Designing an antibody against Ignavibacteria ferredoxin

A loop glutamate stands out on this ferredoxin from Ignavibacteria, engaging both chains of the starting antibody Fv. All structures and changes in binding here are computed, not measured.

Target: MTMIITEDCINCGACAVECPTEAIYGPGESWVENGKSLTPLSNEHFYLVTEICNECSGFKKIKCIKICPMDAIKKI

Starting antibody: VH: EVQLVESGGGVVQPGRSLRLSCAASEFNFSDYYMHWVRQAPGKGLEWVALIYTKGTRKYYADSVKGRFTISRDNSKNTLYLQMNSLRAEDTAVYYCARLKSSDYGGFLYLDVWGQGTTVTVSS VL: EIVMTQSPAFMSATPGDKVNISCKASQDIRFVVNWYQQKPGEAAIFIIQESSTRGPGISPRFSGSGYGTDFTLTINNIESEDAAYYFCLQAMGQLRTFGGGTKVEIK

Antibody residues are marked VH or VL and numbered sequentially along each chain; unmarked residues are the target's. Each candidate is compared with the parent sequence, the best design so far.

Problem: VH Tyr52 and VH Arg57 lie in CDR-H2. The tyrosine contacts Glu22; the arginine hydrogen-bonds to the Glu22 and Ile24 backbone, rests on Tyr25 and salt-bridges Glu29. Does VH Tyr52Phe/Arg57Asn increase binding, decrease it or leave it unchanged?

Solution: Predicted binding decreases, and the pose shifts. Phenylalanine contacts Ala16, Val17 and Glu22. Asparagine only hydrogen-bonds to Glu29, probably lacking arginine's reach and charge.

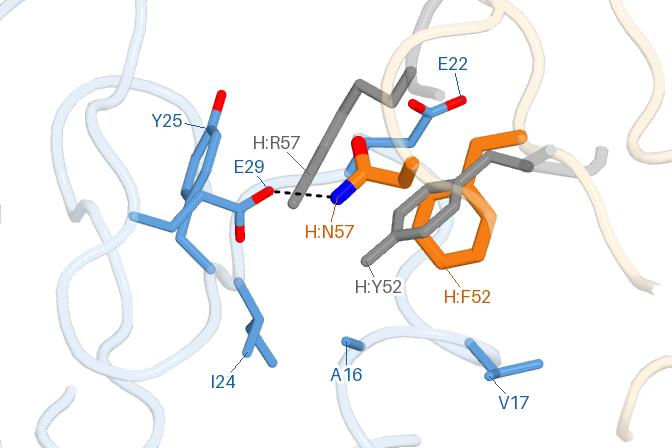
VH Tyr52Phe/Arg57Asn near Glu22, Tyr25 and Glu29, with old side chains gray, new ones orange and target residues blue. Throughout, dashed lines are the polar contacts of just the one model drawn; some don't hold up in repeat predictions, and the text doesn't count them.

Problem: Does VH Arg57Phe alone, replacing that link to Glu22, Ile24, Tyr25 and Glu29, improve complementarity?

Solution: No, predicted binding worsens greatly, and no reliable pose emerges. Phenylalanine can supply neither the hydrogen bonds nor the salt bridge, a likely explanation.

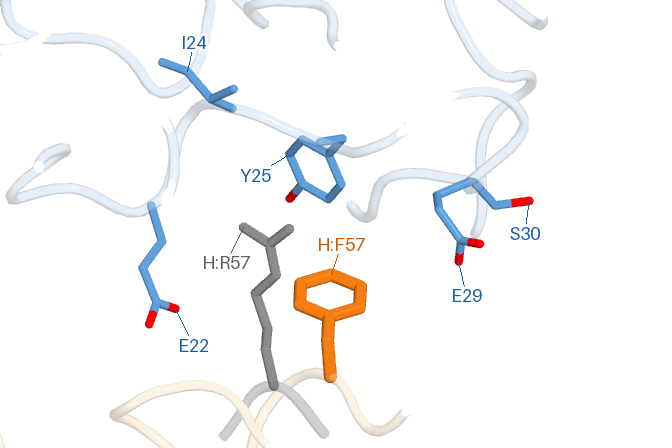
VH Arg57Phe near Glu22, Ile24, Tyr25 and Glu29.

Problem: VH Tyr52 contacts Glu22, and VL Phe31 in CDR-L1 contacts Ile10. Is VH Tyr52His/VL Phe31Tyr an upgrade?

Solution: No, it's a predicted downgrade. Histidine only grazes Glu22, while tyrosine keeps Ile10. VH Thr56 gains a hydrogen bond to Glu22, but VL Gln94 loses its bond to Glu29. Neither mutation can be blamed separately.

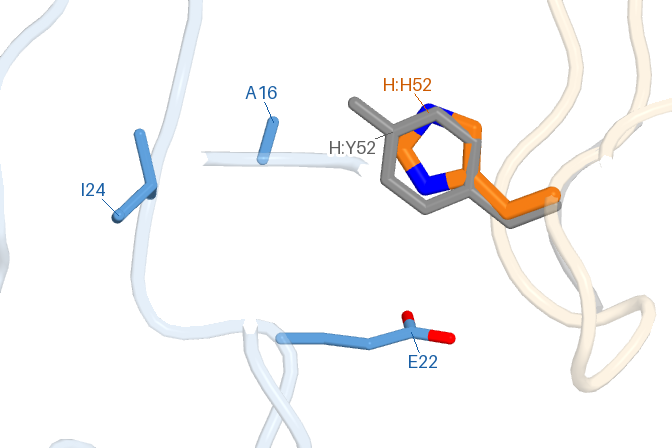
VH Tyr52His near Ala16, Glu22 and Ile24.

Problem: VH Tyr52 contacts Glu22, and VH Tyr59 in CDR-H2 packs against and hydrogen-bonds to Glu29. How would VH Tyr52Glu/Tyr59Ser change engagement?

Solution: It greatly weakens modelled engagement, leaving no dependable pose. Shortening the partner of Glu29 while adding an acid near Glu22 may be too much together.

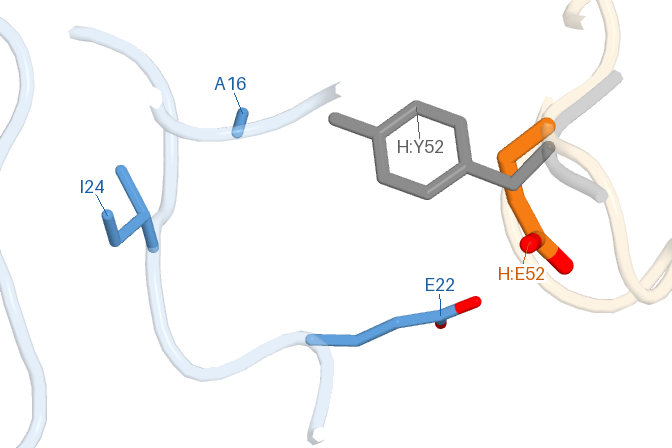
VH Tyr52Glu near Ala16, Glu22 and Ile24.

Problem: VL Arg30 in CDR-L1 hydrogen-bonds to the Cys9 backbone and contacts Ile10. True or false: with VL Arg30Tyr, the antibody binds less well.

Solution: False; it is predicted to bind better, and becomes the parent sequence. Tyrosine drops the hydrogen bond but keeps Ile10, whose hydrophobic side chain plausibly suits a ring. VH Leu99 gains Val17, VL Phe31 gains Pro69, and VL Gly93 bonds to the Cys12 backbone, although VH Leu108 loses Gly13.

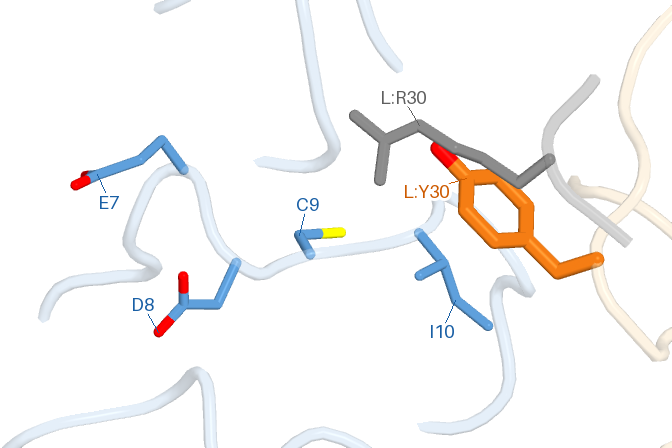
VL Arg30Tyr near Cys9 and Ile10.

Problem: VH Tyr52 contacts Glu22, and VL Phe31 now contacts Ile10 and Pro69. Classify the effect of VH Tyr52Glu/VL Phe31Tyr on binding.

Solution: Essentially unchanged in the prediction, so the parent sequence stays. Glutamate sits near the like-charged Glu22, tyrosine keeps only Ile10, and VH Arg57 loses its salt bridge. The contacts don't explain this tolerance.

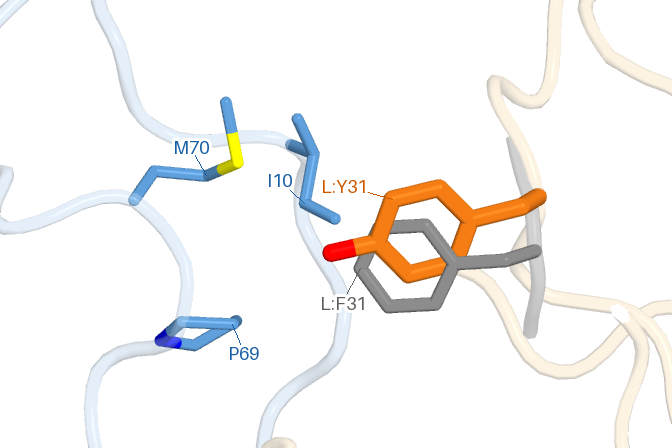
VL Phe31Tyr near Ile10 and Pro69.

Problem: VL Val32 in CDR-L1 brushes Ile10 and Cys12. Does VL Val32Ile improve complementarity?

Solution: No, predicted binding is about the same. Isoleucine packs more fully against both, but VH Leu108 loses Val17, perhaps cancelling the gain.

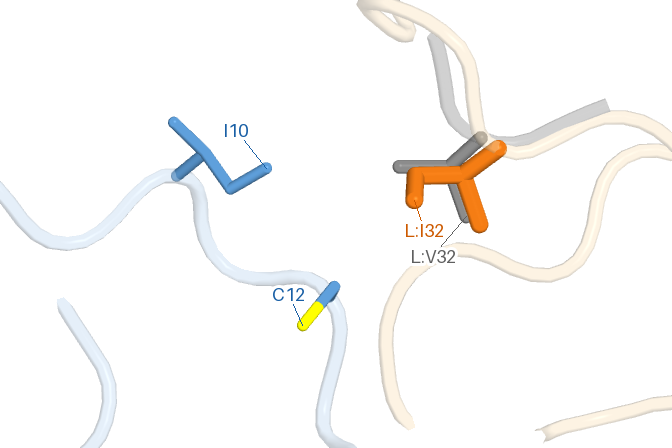
VL Val32Ile near Ile10 and Cys12.

Problem: VH Tyr33 in CDR-H1 hydrogen-bonds to the Ala16 backbone and contacts Val17; VH Gly105 in CDR-H3 has no lasting contact. Is VH Tyr33Trp/Gly105Arg an upgrade?

Solution: Yes, it's a predicted upgrade, and both mutations carry forward. Tryptophan covers helical Ala16 and Val17, which may suit its broad ring, while arginine skims Ile67 and Pro69. VH Lys54 bonds to the Pro20 backbone, and VH Thr53 releases Glu22. Credit belongs to the pair.

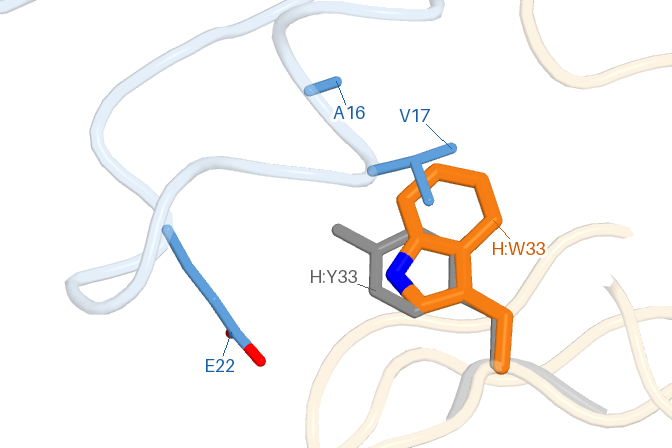
VH Tyr33Trp near Ala16, Val17 and Glu22.

Problem: VL Val32 still brushes Ile10 and Cys12. How would VL Val32Ile change engagement in this parent sequence?

Solution: It leaves modelled engagement about the same, so valine stays. Isoleucine again packs against both, but the extra methyl group apparently adds little.

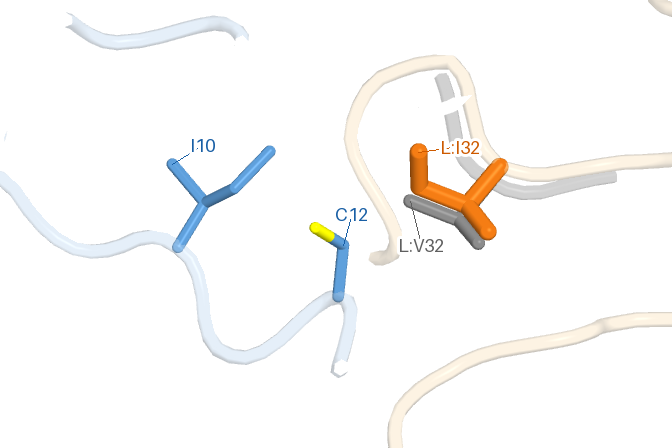
VL Val32Ile beside Ile10 and Cys12.

Problem: VH Gly106 in CDR-H3 shares a backbone hydrogen bond with Ile67. True or false: with VH Gly106Ile, the antibody binds less well.

Solution: False; it is expected to bind about as well, and glycine stays. Isoleucine makes no lasting contact, but VH Phe107 reaches Cys12, possibly compensating.

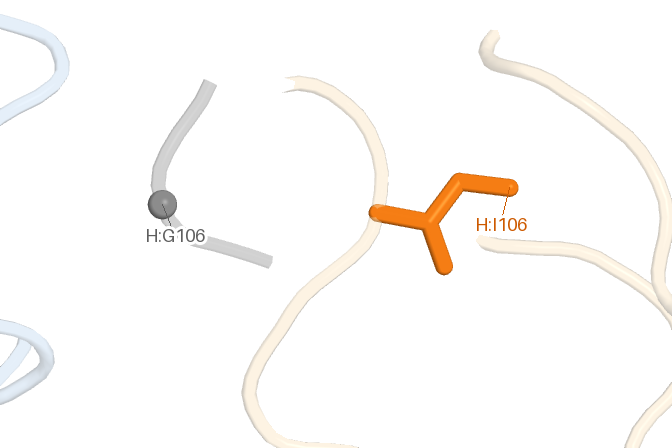
VH Gly106Ile, with the old binder overlaid on the new pose and no target residue near enough to draw.

Problem: VH Tyr52 contacts Glu22, while VL Thr53 in CDR-L2 has no regular partner. Classify the effect of VH Tyr52Leu/VL Thr53Ile on binding.

Solution: Roughly unchanged in the prediction, and neither is kept. Leucine maintains the Glu22 contact, suggesting a ring is optional there. Isoleucine stays clear of the target, and VH Thr53 bonds to Glu22 again.

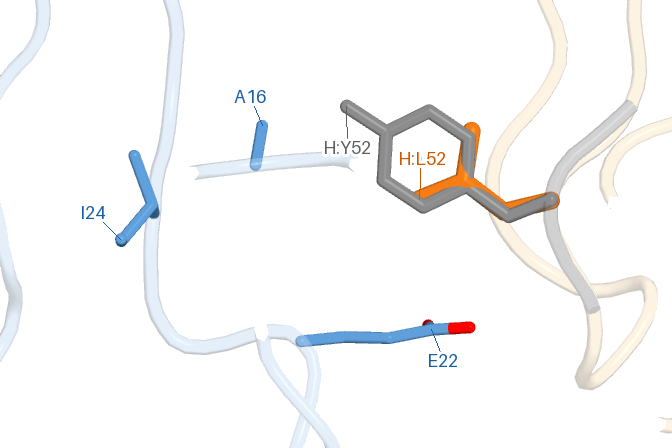
VH Tyr52Leu near Ala16, Glu22 and Ile24.

Problem: VH Tyr52 contacts Glu22, and VL Phe31 contacts Ile10 and Pro69. Does VH Tyr52Phe/VL Phe31Leu improve complementarity?

Solution: No, predicted binding worsens. Phenylalanine keeps Glu22, but leucine only grazes Ile10, perhaps covering it less well than a ring. VH Phe107 gains Ile10, Cys12 and Pro69, while VH Leu99 loses Val17 and VL Gly93 loses Cys12.

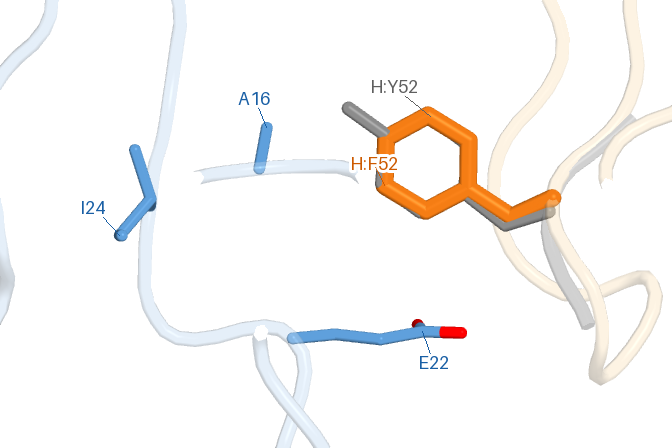
VH Tyr52Phe near Ala16, Glu22 and Ile24.

Problem: VH Arg57 links Glu22, Ile24, Tyr25 and Glu29, and VH Arg105 skims Ile67 and Pro69. Is VH Arg57Tyr/Arg105Gly an upgrade?

Solution: No, it's a large predicted downgrade. Tyrosine packs against and hydrogen-bonds to Tyr25 alone, glycine makes no lasting contact, and VH Gly106 releases Ile67. Losing the grip on the acidic loop probably contributes.

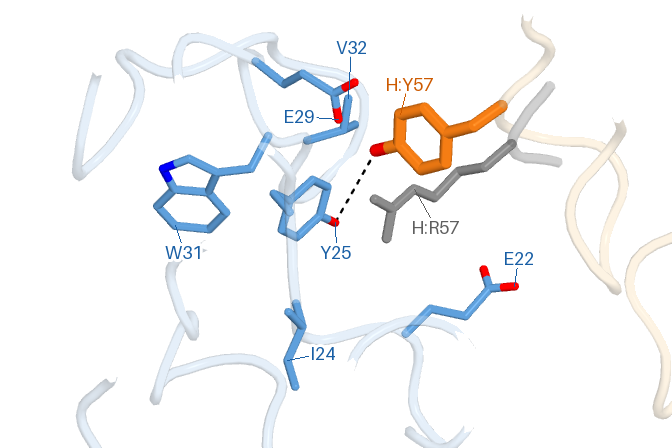
VH Arg57Tyr near Glu22, Ile24, Tyr25 and Glu29.

Problem: VH Arg57 holds that same loop, and VL Gly93 in CDR-L3 makes backbone hydrogen bonds with Asn11 and Cys12. How would VH Arg57Phe/VL Gly93Val change engagement?

Solution: It sharply weakens modelled engagement. Phenylalanine rests on Tyr25 and Glu29, and valine on Gly13 and Phe46. Packing apparently cannot replace the polar bonds lost.

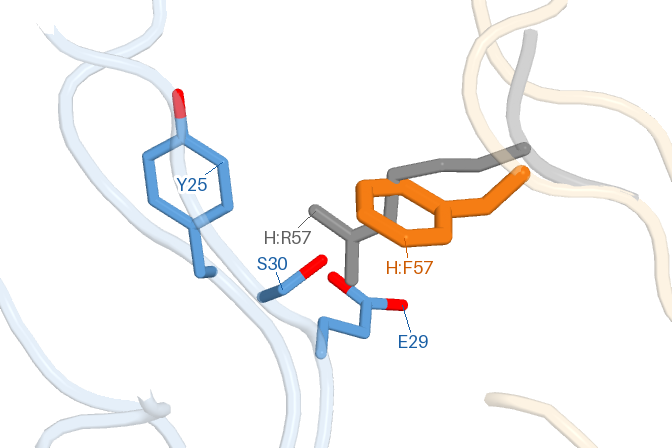
VH Arg57Phe near Tyr25 and Glu29, with the old binder overlaid on the new pose.

Problem: VH Arg57 holds the Glu22 to Glu29 loop, and VH Leu108 in CDR-H3 contacts helical Ala14 and Val17. True or false: with VH Arg57Gly/Leu108Arg, the antibody binds less well.

Solution: True, it is predicted to bind far less well. Glycine loses hold of the loop, the new arginine keeps only Ala14, and VH Gly106 releases Ile67. New hydrogen bonds from VH Thr53 to Glu22 and VH Ser102 to Glu18 seem insufficient compensation.

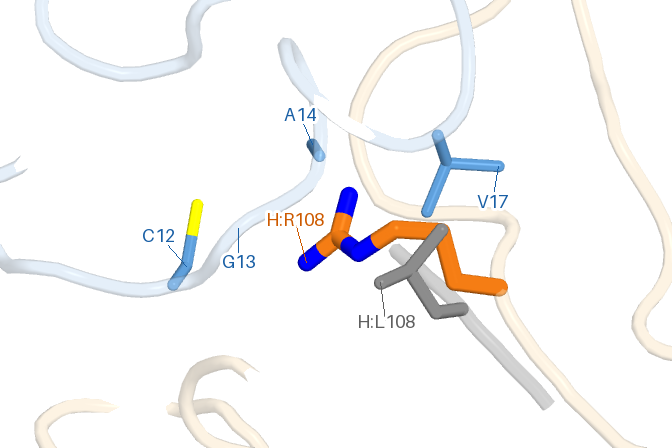
VH Leu108Arg near Gly13, Ala14 and Val17.

Problem: VH Ser101 in CDR-H3 hydrogen-bonds to Glu18, and VL Ala91 in CDR-L3 brushes Cys12. Classify the effect of VH Ser101Leu/VL Ala91Leu on binding.

Solution: Increased in the prediction, and both join the parent sequence. VH Leu101 packs against helical Glu18 and Ile67, while VL Leu91 grazes Asn11 and Cys12. The added nonpolar surface may outweigh the lost serine bond and the contacts of VH Leu99 with Val17 and VL Gly93 with Cys12, which also go.

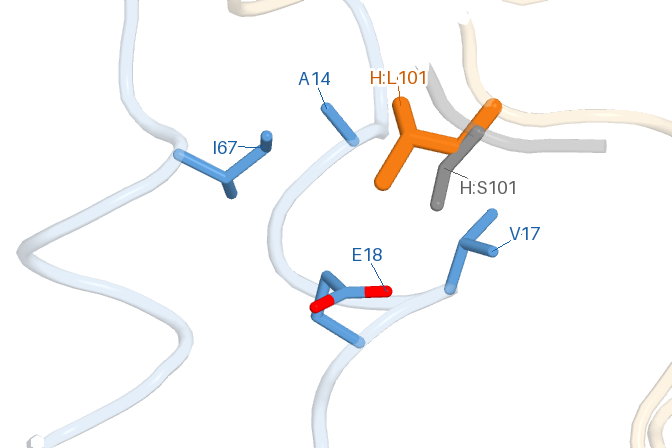
VH Ser101Leu near Val17, Glu18 and Ile67.

Problem: VH Leu108 now covers Gly13, Ala14 and Val17. Does VH Leu108Asp improve complementarity?

Solution: No, predicted binding worsens. Aspartate only skims Ala14 and Val17, although VH Leu99 regains Val17 and VL Gly93 regains Cys12. A short, charged side chain probably suits this nonpolar patch poorly.

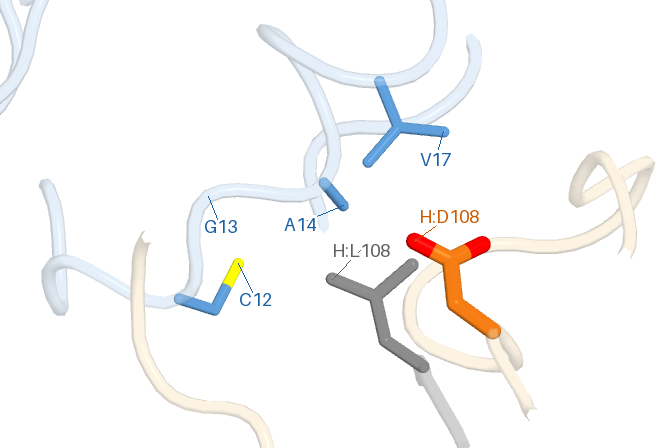
VH Leu108Asp near Gly13, Ala14 and Val17.

The best design carries VH Tyr33Trp/Ser101Leu/Gly105Arg and VL Arg30Tyr/Ala91Leu, and is predicted to bind far better than the start. In its confidently modelled interface, VH Arg105 also hydrogen-bonds to the Lys66 and Cys68 backbone and salt-bridges Asp71.

Final sequence: VH: EVQLVESGGGVVQPGRSLRLSCAASEFNFSDYWMHWVRQAPGKGLEWVALIYTKGTRKYYADSVKGRFTISRDNSKNTLYLQMNSLRAEDTAVYYCARLKLSDYRGFLYLDVWGQGTTVTVSS VL: EIVMTQSPAFMSATPGDKVNISCKASQDIYFVVNWYQQKPGEAAIFIIQESSTRGPGISPRFSGSGYGTDFTLTINNIESEDAAYYFCLQLMGQLRTFGGGTKVEIK

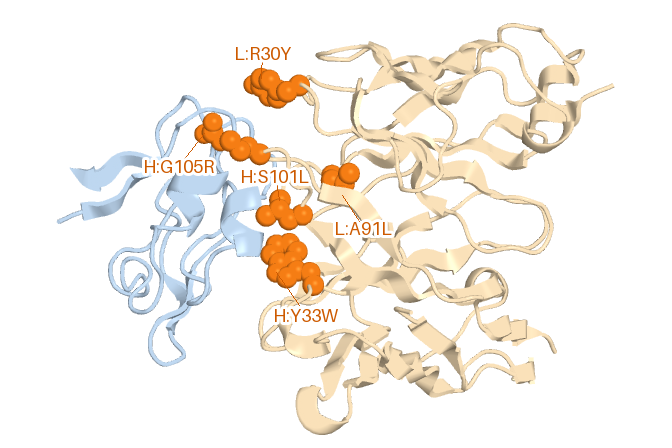
The final complex, with target pale blue, antibody pale orange and side chains that differ from the start as orange spheres.

The predictions favor arginine at VH 57 most clearly: it suits the backbone and charge of the acidic loop, and every candidate replacing it fares worse. Beside it, VH Tyr59 and VL Gln94 hydrogen-bond to Glu29. Around Ile10 they favor aromatic rings at VL 30 and 31, with VL Gly93 bonding to the Asn11 backbone nearby. On the helical surfaces they favor nonpolar bulk from VH Trp33, VH Leu101 and VH Leu108, with VH Arg105 reaching toward Asp71, though the three new residues were introduced only in paired mutations.

VH 52, VH 106 and VL 32 tolerate some changes without predicted gain. The predictions argue against a neutral residue at VH 57, a charge at VH 108 and, more tentatively, smaller side chains at VH 59 and VL 31.